The target was bacterial peptide deformylase.

Target sequence: MLKIAKYPDPILRKTANKISDFDDELKKLSEEMAKAMFEDDGIGLAGPQVSQSKRIILVGDGKGDHYDVYINPEITFFSKDKHSNEEGCLSLPGIFGIVSRSKKIHLKYQDLDGNVIKEKVKGLKAIVIQHETDHLDGVLFTDRAEKITKGQDILDSLKK

Starting minibinder sequence: ESIEEIVLRFLERTGGLVSRSMVERLMKSREFVEEAVRKLQEGEISEKEFIRRLLRRLFEIYDEEDE

Co-folded model of the target and the binder:
């Protein structure tokens, strides 16, 4: 079982590497990430959170163990219209903050076979994708939060 | 413990995008939430299945709001 990296683990601050090999090891990694995500009841997970500095994210949907895999995801459009919601993160347990995310995005990504896909995304899925793609660039939700609503003391104790 | 507090406690376990504001959205489907809590408390569904049902409903609510 892959372990979830916890802030302030430096792996969470690295820019993740593009994936160029669409092989069985990548498929195995995606399956192991899914197990780790669902073990902790998460709805999203990024490669850096399992100490894999690779541009892969997973997004669940609440339908049993169903999940989508996005390789080398790139958000090519952010709507000006936004949601403000409290967010948390498996890598920052006990910490929550208000973050604004675009209601609609356009996403370019590759599947596990390397096929390039373009998709328009809305709703909670769009929010999760924005949260997870930030991880690929070493960006944590606390960097974007307008306000920390829970766990400010935890966050303060973890910062240098 | 109120229904809202039960839902919040379980959703906070996800570490993801679930918070008090999302509990408020779920409570717009009060009958759904009350039934899910009843089933959890009576042992008809597991804690994991309870969380999955709440998450699935949240995905639906956001899709409806963004229409």
């Amino acid at each position: 079982m892959l372990k979830i990296a916890k802030y302030p683990d430096p792996i969470l601050r690295k820019t993740a590497n593009k994936i160029s090999d669409f092989d069985d090891e990548l498929k195995k990694l995606s399956e192991e990430m899914a197990k780790a995500m669902f073990e902790d009841d998460g709805i999203g997970l990024a490669g850096p959170q399992v100490s894999q500095s690779k541009r892969i994210i997973l997004v669940g949907d609440g339908k049993g163990d169903h999940y989508d895999v996005y390789i080398n995801p790139e958000i090519t459009f952010f709507s000006k219209d936004k949601h403000s919601n409290e967010e948390g993160c498996l890598s920052l347990p006990g910490i929550f903050g208000i973050v604004s995310r675009s209601k609609k995005i356009h996403l370019k990504y590759q599947d596990l076979d390397g096929n390039v896909i373009k998709e328009k995304v809305k709703g909670l899925k769009a929010i999760v994708i924005q949260h997870e793609t930030d991880h690929l660039d070493g960006v944590l939700f606390t960097d974007r939060a307008e306000k920390i609503t829970k766990g400010q003391d935890i966050l303060d104790s973890l910062k240098k | 413990e109120s229904i809202e507090e039960i839902v919040l406690r379980f959703l906070e376990r996800t570490g993801g995008l679930v918070s008090r504001s999302m509990v408020e959205r779920l409570m717009k489907s009060r009958e759904f939430v009350e039934e899910a809590v009843r089933k959890l408390q009576e042992g008809e569904i597991s804690e994991k299945e309870f969380i999955r049902r709440l998450l699935r409903r949240l995905f639906e609510i956001y899709d409806e709001e963004d229409e």

All structures and effects on binding were computed, not measured.

The first mutant changed serine 19 to tyrosine, in a binder loop where the serine lay against target Glu86 and hydrogen-bonded to it. The mutation was best thought of as neutral for predicted binding, and it was not kept. The ring spread over target Glu86, Glu87 and Phe96, and binder Arg20 gained a salt bridge to that same Glu86, perhaps offsetting the lost hydrogen bond.

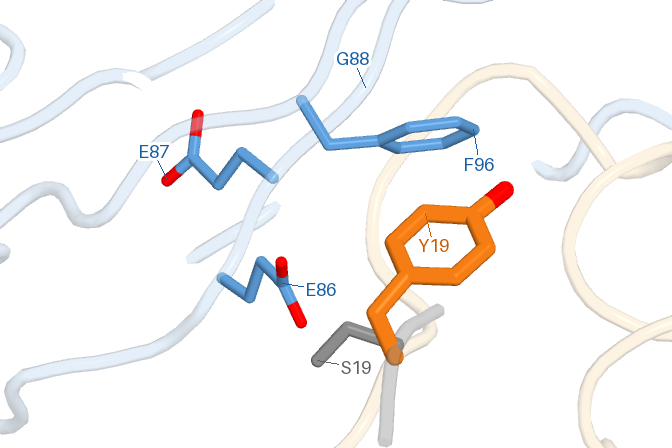
Serine 19 (gray) to tyrosine (orange), with target Glu86, Glu87, Gly88 and Phe96 (blue). Throughout, dashed lines are the polar contacts of just the one model drawn; the text follows the consensus of the predictions, so the two can differ.

The next mutant combined glutamate 12 to phenylalanine, isoleucine 51 to tyrosine and tyrosine 62 to leucine. In helix 1, the glutamate had touched target Phe96 and paired with Lys150. In helix 4, the isoleucine had met target Asp41, while the tyrosine had rested on target His83, Gly123, Leu124 and Ile127 and hydrogen-bonded to Asn85. Given these mutations, the binder was expected to fall far short of the working design. It could not be placed reliably on the target, leaving no contacts to interpret.

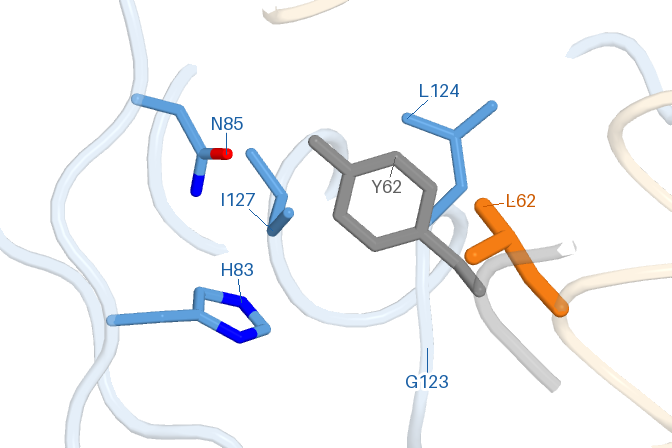
Tyrosine 62 to leucine, with target His83, Asn85, Gly123, Leu124 and Ile127.

Valine 18 to threonine altered a loop residue that only grazed target Glu86. By the model's reckoning, this mutant bound about as well as the working design, which stayed unchanged. Threonine hydrogen-bonded to target Glu86, including backbone to backbone, and touched Phe96. The new bonds may only have repaid the cost of removing water from the polar groups.

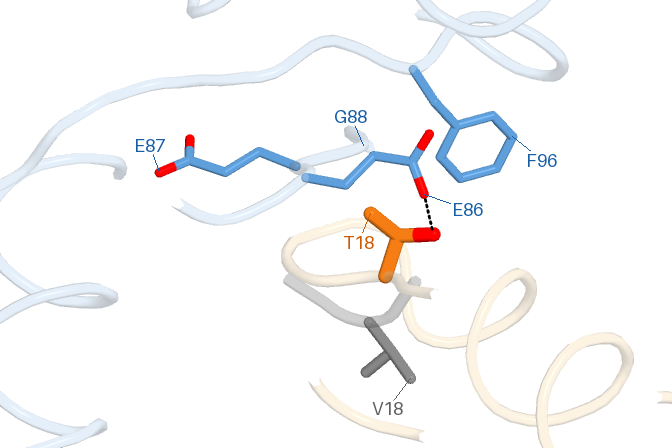
Valine 18 to threonine, with target Glu86, Glu87, Gly88 and Phe96.

Tyrosine 62 to asparagine replaced the ring that lay across target His83, Gly123, Leu124 and Ile127 and bonded to Asn85. Due to this mutation, the predicted interaction was severely undermined. Asparagine reached only target Leu124, and binder Asp66 lost its hydrogen bond to target His83. A short amide apparently could not span the patch that tyrosine covered.

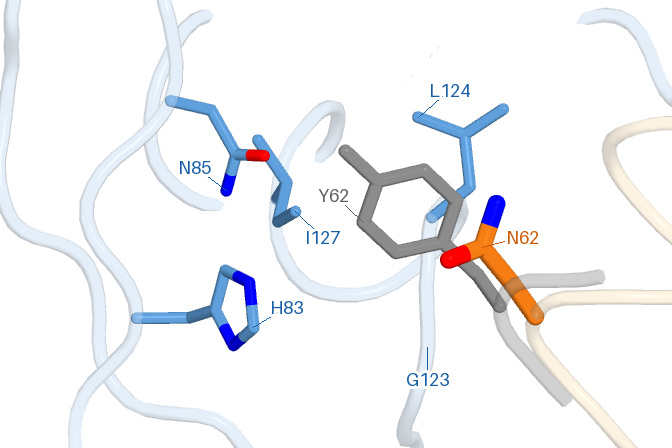
Tyrosine 62 to asparagine, with target His83, Asn85, Gly123, Leu124 and Ile127.

Glycine 16 to phenylalanine, valine 18 to serine and arginine 52 to asparagine came together. In the loop, the glycine had shared a backbone hydrogen bond with target Gly88, and the valine had brushed Glu86. The arginine, in helix 4, had touched target Gly64 and paired with Asp65. In this mutant, the modelled bond with the target was stronger, and it became the working design.

Phenylalanine kept the backbone bond and settled among target Ile43, Glu87, Ile127, Val128 and His131, partly taking over from binder Leu17. The serine touched target Phe96, and the asparagine met target Gly62 and bonded to the Gly64 backbone. Filling a largely nonpolar pocket plausibly helped, although no mutation was isolated.

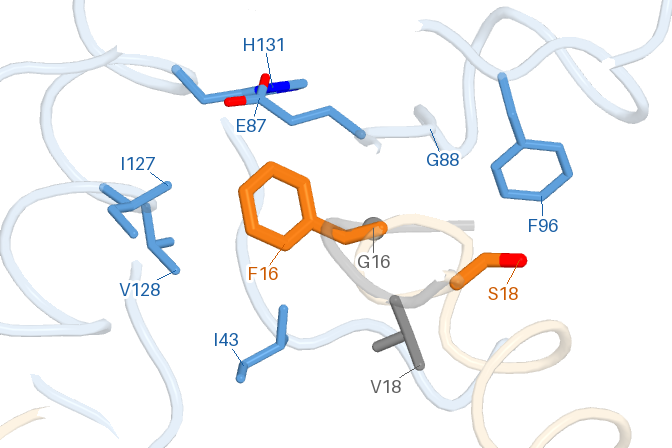
Glycine 16 to phenylalanine and valine 18 to serine, with target Ile43, Phe96, Val128 and His131.

Phenylalanine 16 to isoleucine then exchanged the ring in that pocket for a branched aliphatic group. Within the binder, this change increased the predicted affinity, and it was carried forward. Isoleucine retained target Ile43, Glu87, Val128 and His131 but gave up Ile127 and the Gly88 bond. Binder Gly15 switched its backbone bond from target Cys89 to Gly88, and binder Ser21 bonded to target Asn85. The smaller side chain may have let the loop sit more comfortably.

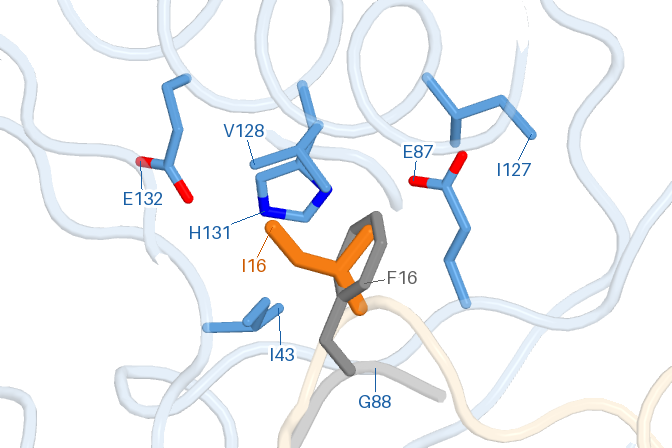
Phenylalanine 16 to isoleucine, with target Ile43, Glu87, Val128 and His131.

Leucine 55 to valine shortened a helix 4 residue that rested on target Gly62. The mutation could be regarded as an upgrade to predicted binding, and it joined the working design. Valine touched target Ile43, Asp61 and Gly62, while binder Ser18 gained a hydrogen bond to the backbone of target Gly88. A compact side chain probably allowed a closer fit.

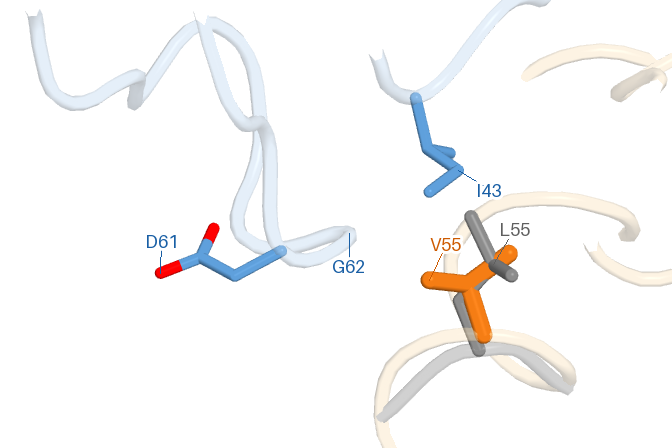
Leucine 55 to valine, with target Ile43, Asp61 and Gly62.

Isoleucine 16 to phenylalanine put the ring back where isoleucine now touched target Val128 and His131. Given this reversal, the mutant was expected to fall short of the working design in binding. The ring recovered its broader contacts, but binder Gly15 and Ser18 lost their bonds to target Gly88. The seating of the loop seemed to matter more than the reach of this side chain.

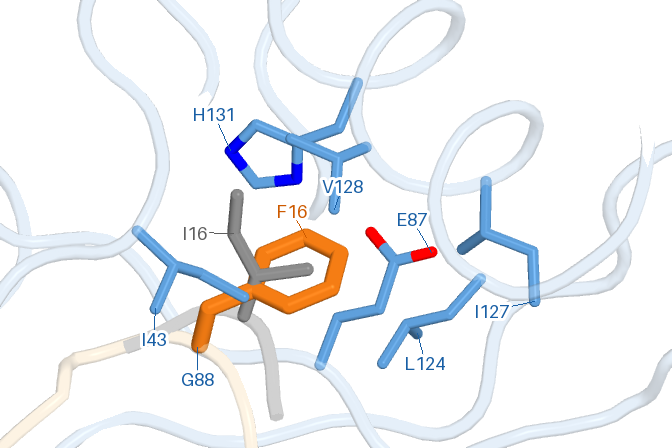
Isoleucine 16 to phenylalanine, with target Ile43, Gly88, Ile127, Val128 and His131.

Aspartate 66 to valine altered the end of helix 4, where the aspartate lay against target His83, Lys103, Lys122 and Gly123, hydrogen-bonding to His83 and the Gly123 backbone. By the model's reckoning, this was a weaker binder than the working design. Valine merely touched target Lys104 and Lys122, and binder Ser18 and Ser19 lost bonds to the target backbone. A carboxylate likely suited this lysine-rich edge better than a hydrocarbon did.

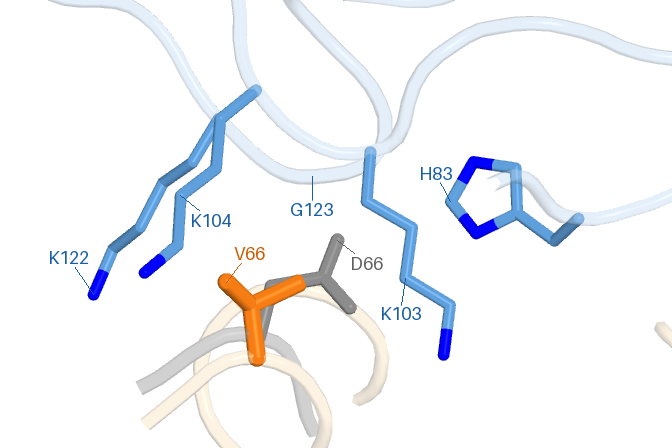
Aspartate 66 to valine, with target His83, Lys103, Lys104, Lys122 and Gly123.

Another mutant joined arginine 13 to histidine, isoleucine 16 to arginine and methionine 22 to isoleucine. On the target, the original residues had respectively paired with Asp41, touched Val128 and His131, and leaned on Asn85. Due to these mutations, the computed interaction was greatly weakened. Binder Arg16 bonded to target His131 and paired with Glu132, but the new histidine lacked the Asp41 salt bridge and binder Ile22 scarcely reached target Asn85. Either loss, or the burial of a charge, could have been responsible.

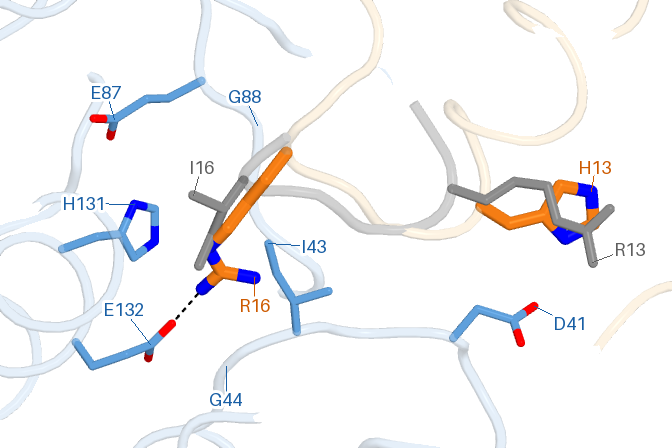
Isoleucine 16 to arginine and arginine 13 to histidine, with target Asp41, Ile43, His131 and Glu132.

Phenylalanine 59 to arginine replaced a helix 4 ring lying on target Asp61, Leu124 and Lys125. In this mutant, the predicted bond with the target was about as strong as in the working design, so phenylalanine stayed. Arginine still touched target Asp61 and Leu124 and hydrogen-bonded to the Gly60 backbone. Its long stem and polar tip apparently compensated for the ring on this mixed surface.

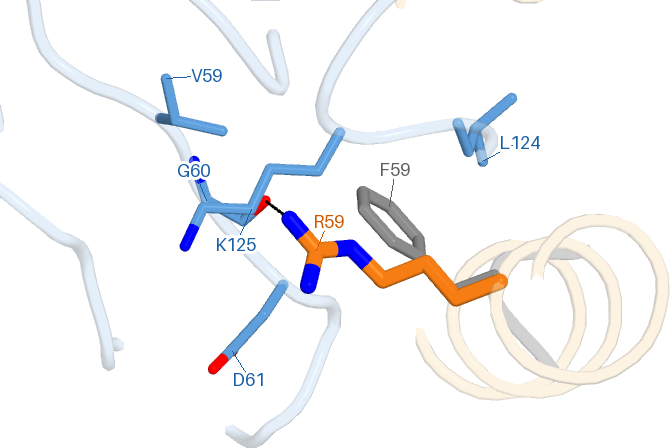
Phenylalanine 59 to arginine, with target Gly60, Asp61, Leu124 and Lys125.

Isoleucine 16 to leucine, asparagine 52 to methionine and aspartate 66 to valine were combined next. The old residues had met the target at Val128 and His131, at Gly62, and around His83 and Gly123, respectively. Together, these changes decreased the binder's predicted affinity. Leucine added target Ile43 and Glu87 and methionine added Gly64, but valine again forfeited the aspartate's hydrogen bonds. That mutation had been unfavorable alone and may have sufficed here.

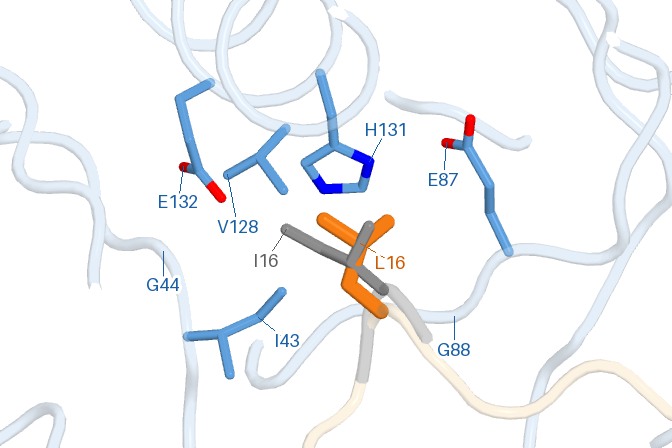
Isoleucine 16 to leucine, with target Ile43, Glu87, Val128 and His131.

Threonine 14 to valine swapped a hydroxyl for a methyl group in helix 1, where the threonine only skimmed target Asp41, Gly42, Ile43 and Leu90. It amounted to a large downgrade in predicted binding. Valine touched target Ile43, while binder Ser18, Ser19 and Arg20 lost hydrogen bonds to target Gly88 or Glu86. The hydroxyl may have supported the adjoining loop, but its own contacts did not explain so large an effect.

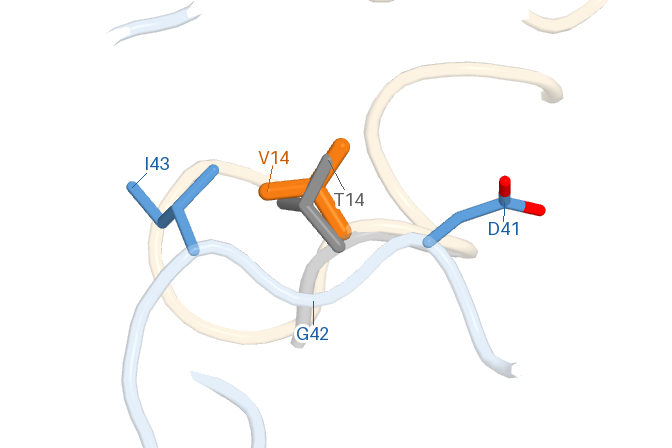
Threonine 14 to valine, with target Asp41, Gly42 and Ile43.

Serine 19 to alanine trimmed a loop residue that now lay against target Asn85 and Glu86 and bonded to the latter's backbone. Given this mutation, the binder was expected to hold the target less well than the working design. Alanine kept only the Glu86 contact, and binder Ser18, Arg20 and Ser21 lost hydrogen bonds too. Unlike the earlier tyrosine, it presumably offered no extra surface in return for the missing bond.

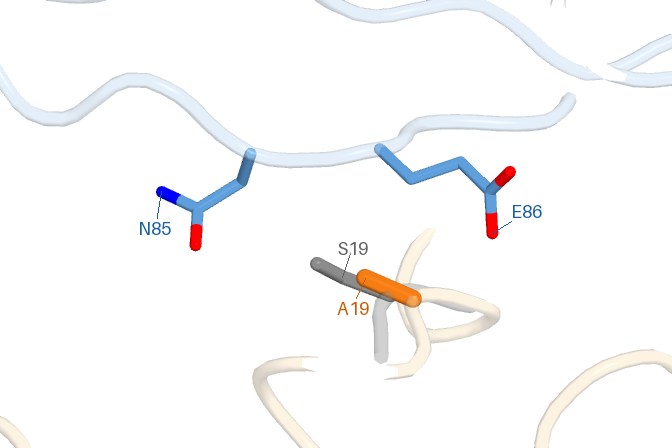
Serine 19 to alanine, with target Asn85 and Glu86.

Isoleucine 16 to leucine returned alongside serine 21 to threonine and glutamate 67 to glutamine. The isoleucine had touched target Val128 and His131, the helix 2 serine had bonded to target Asn85, and the terminal glutamate had paired with target Lys122. By the model's reckoning, the mutant was a far weaker binder than the working design. Leucine again broadened the pocket contacts, but threonine and glutamine hardly met the target. The lost hydrogen bond and salt bridge were plausible causes, though leucine could not be cleared.

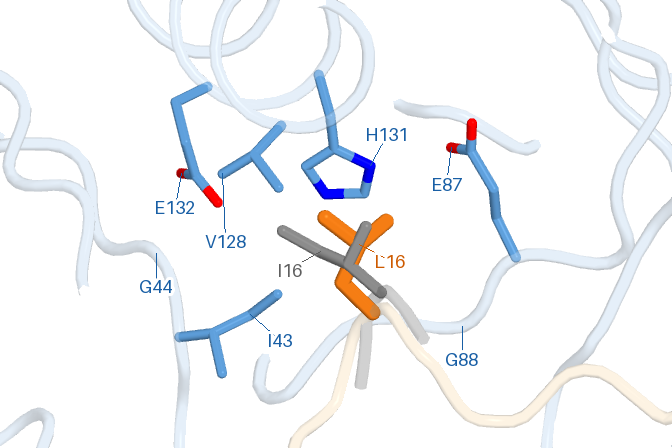
Isoleucine 16 to leucine, with target Ile43, Glu87, Val128 and His131.

Valine 55 to arginine placed a long, charged side chain where valine had met target Ile43, Asp61 and Gly62. Due to this mutation, the modelled interaction was badly undermined. Arginine kept target Ile43 and bonded to the Asp41 backbone but left Asp61 and Gly62, and binder Ser18 lost its bond to target Gly88. The site was probably too confined for it.

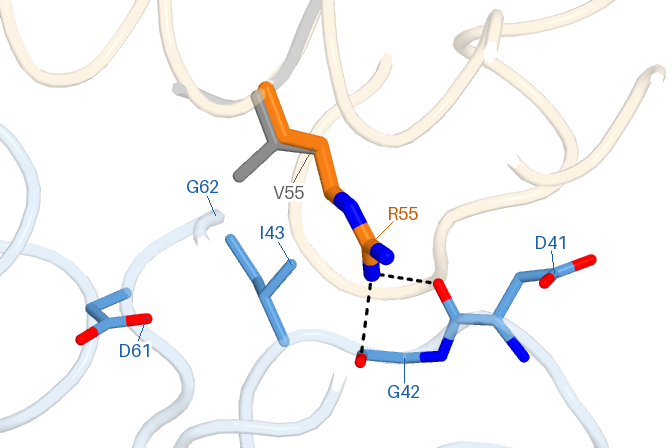
Valine 55 to arginine, with target Asp41, Ile43, Asp61 and Gly62.

Serine 19 to threonine, valine 55 to leucine and aspartate 63 to glycine followed. The serine had engaged target Asn85 and Glu86, the valine had touched Ile43, Asp61 and Gly62, and the aspartate had grazed Lys122 and Gly123. In this mutant, the computed bond with the target was much weaker than in the working design. Threonine lost the hydrogen bond to target Glu86, and leucine lost target Asp61. Leucine had already trailed valine here, and glycine may have loosened helix 4, but their shares were unresolved.

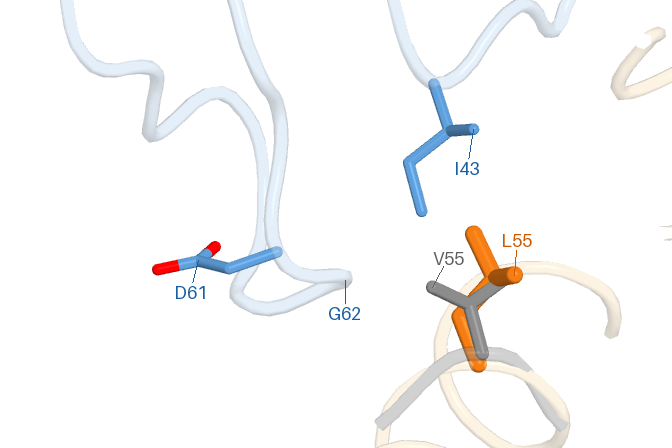
Valine 55 to leucine, with target Ile43, Asp61 and Gly62.

Arginine 13 to asparagine changed the helix 1 residue that lay against target Asp41 in a salt bridge. Within the binder, this change sharply decreased the predicted affinity. Asparagine made only glancing contacts, and binder Glu12 lost target Phe96 and Lys150. New backbone bonds from binder Thr14 and Ile16 did not compensate, suggesting that the arginine had anchored this end of the helix.

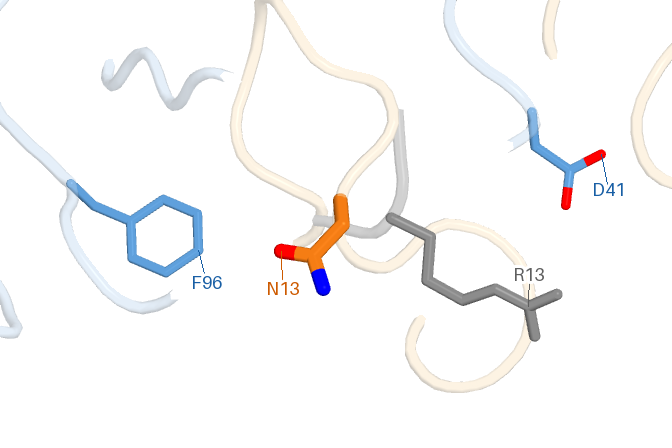
Arginine 13 to asparagine, with target Asp41 and Phe96.

The best design overall carried glycine 16 to isoleucine, valine 18 to serine, arginine 52 to asparagine and leucine 55 to valine. It was predicted to bind far better than the starting design, with a confidently modelled interface.

Final sequence: ESIEEIVLRFLERTGILSSRSMVERLMKSREFVEEAVRKLQEGEISEKEFINRLVRRLFEIYDEEDE

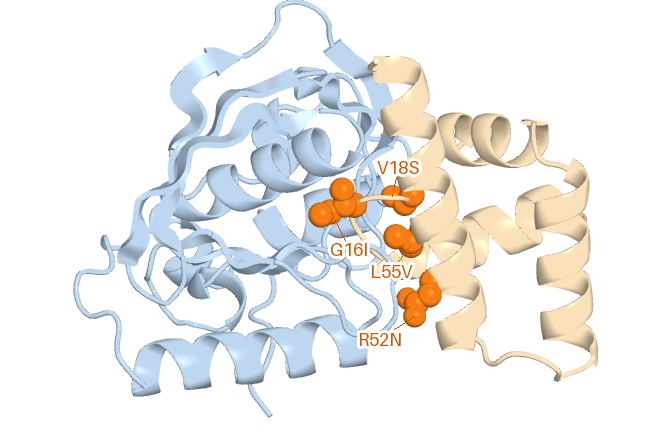
The final complex, with the target pale blue, the binder pale orange and the mutated side chains as orange spheres.

For this target, the predictions favored compact, branched nonpolar side chains at two binder positions: isoleucine at 16, against target Val128 and His131, and valine at 55, against target Ile43, Asp61 and Gly62. They also favored keeping arginine at 13 for target Asp41, tyrosine at 62 for the patch around target His83 and Leu124, and aspartate at 66 for the lysine-rich edge beside it. Threonine at 14 and serine at 19 appeared to sustain the loop's hydrogen bonds along target Asn85 to Gly88, whereas position 59 accepted either phenylalanine or arginine.

The predictions argued against bulkier residues at 16 and 55, a short side chain at 62, and the removal of charges at 13 and 66 or hydroxyls at 14 and 19. Added contacts were generally a poor trade when the loop's hydrogen bonds were lost along the way.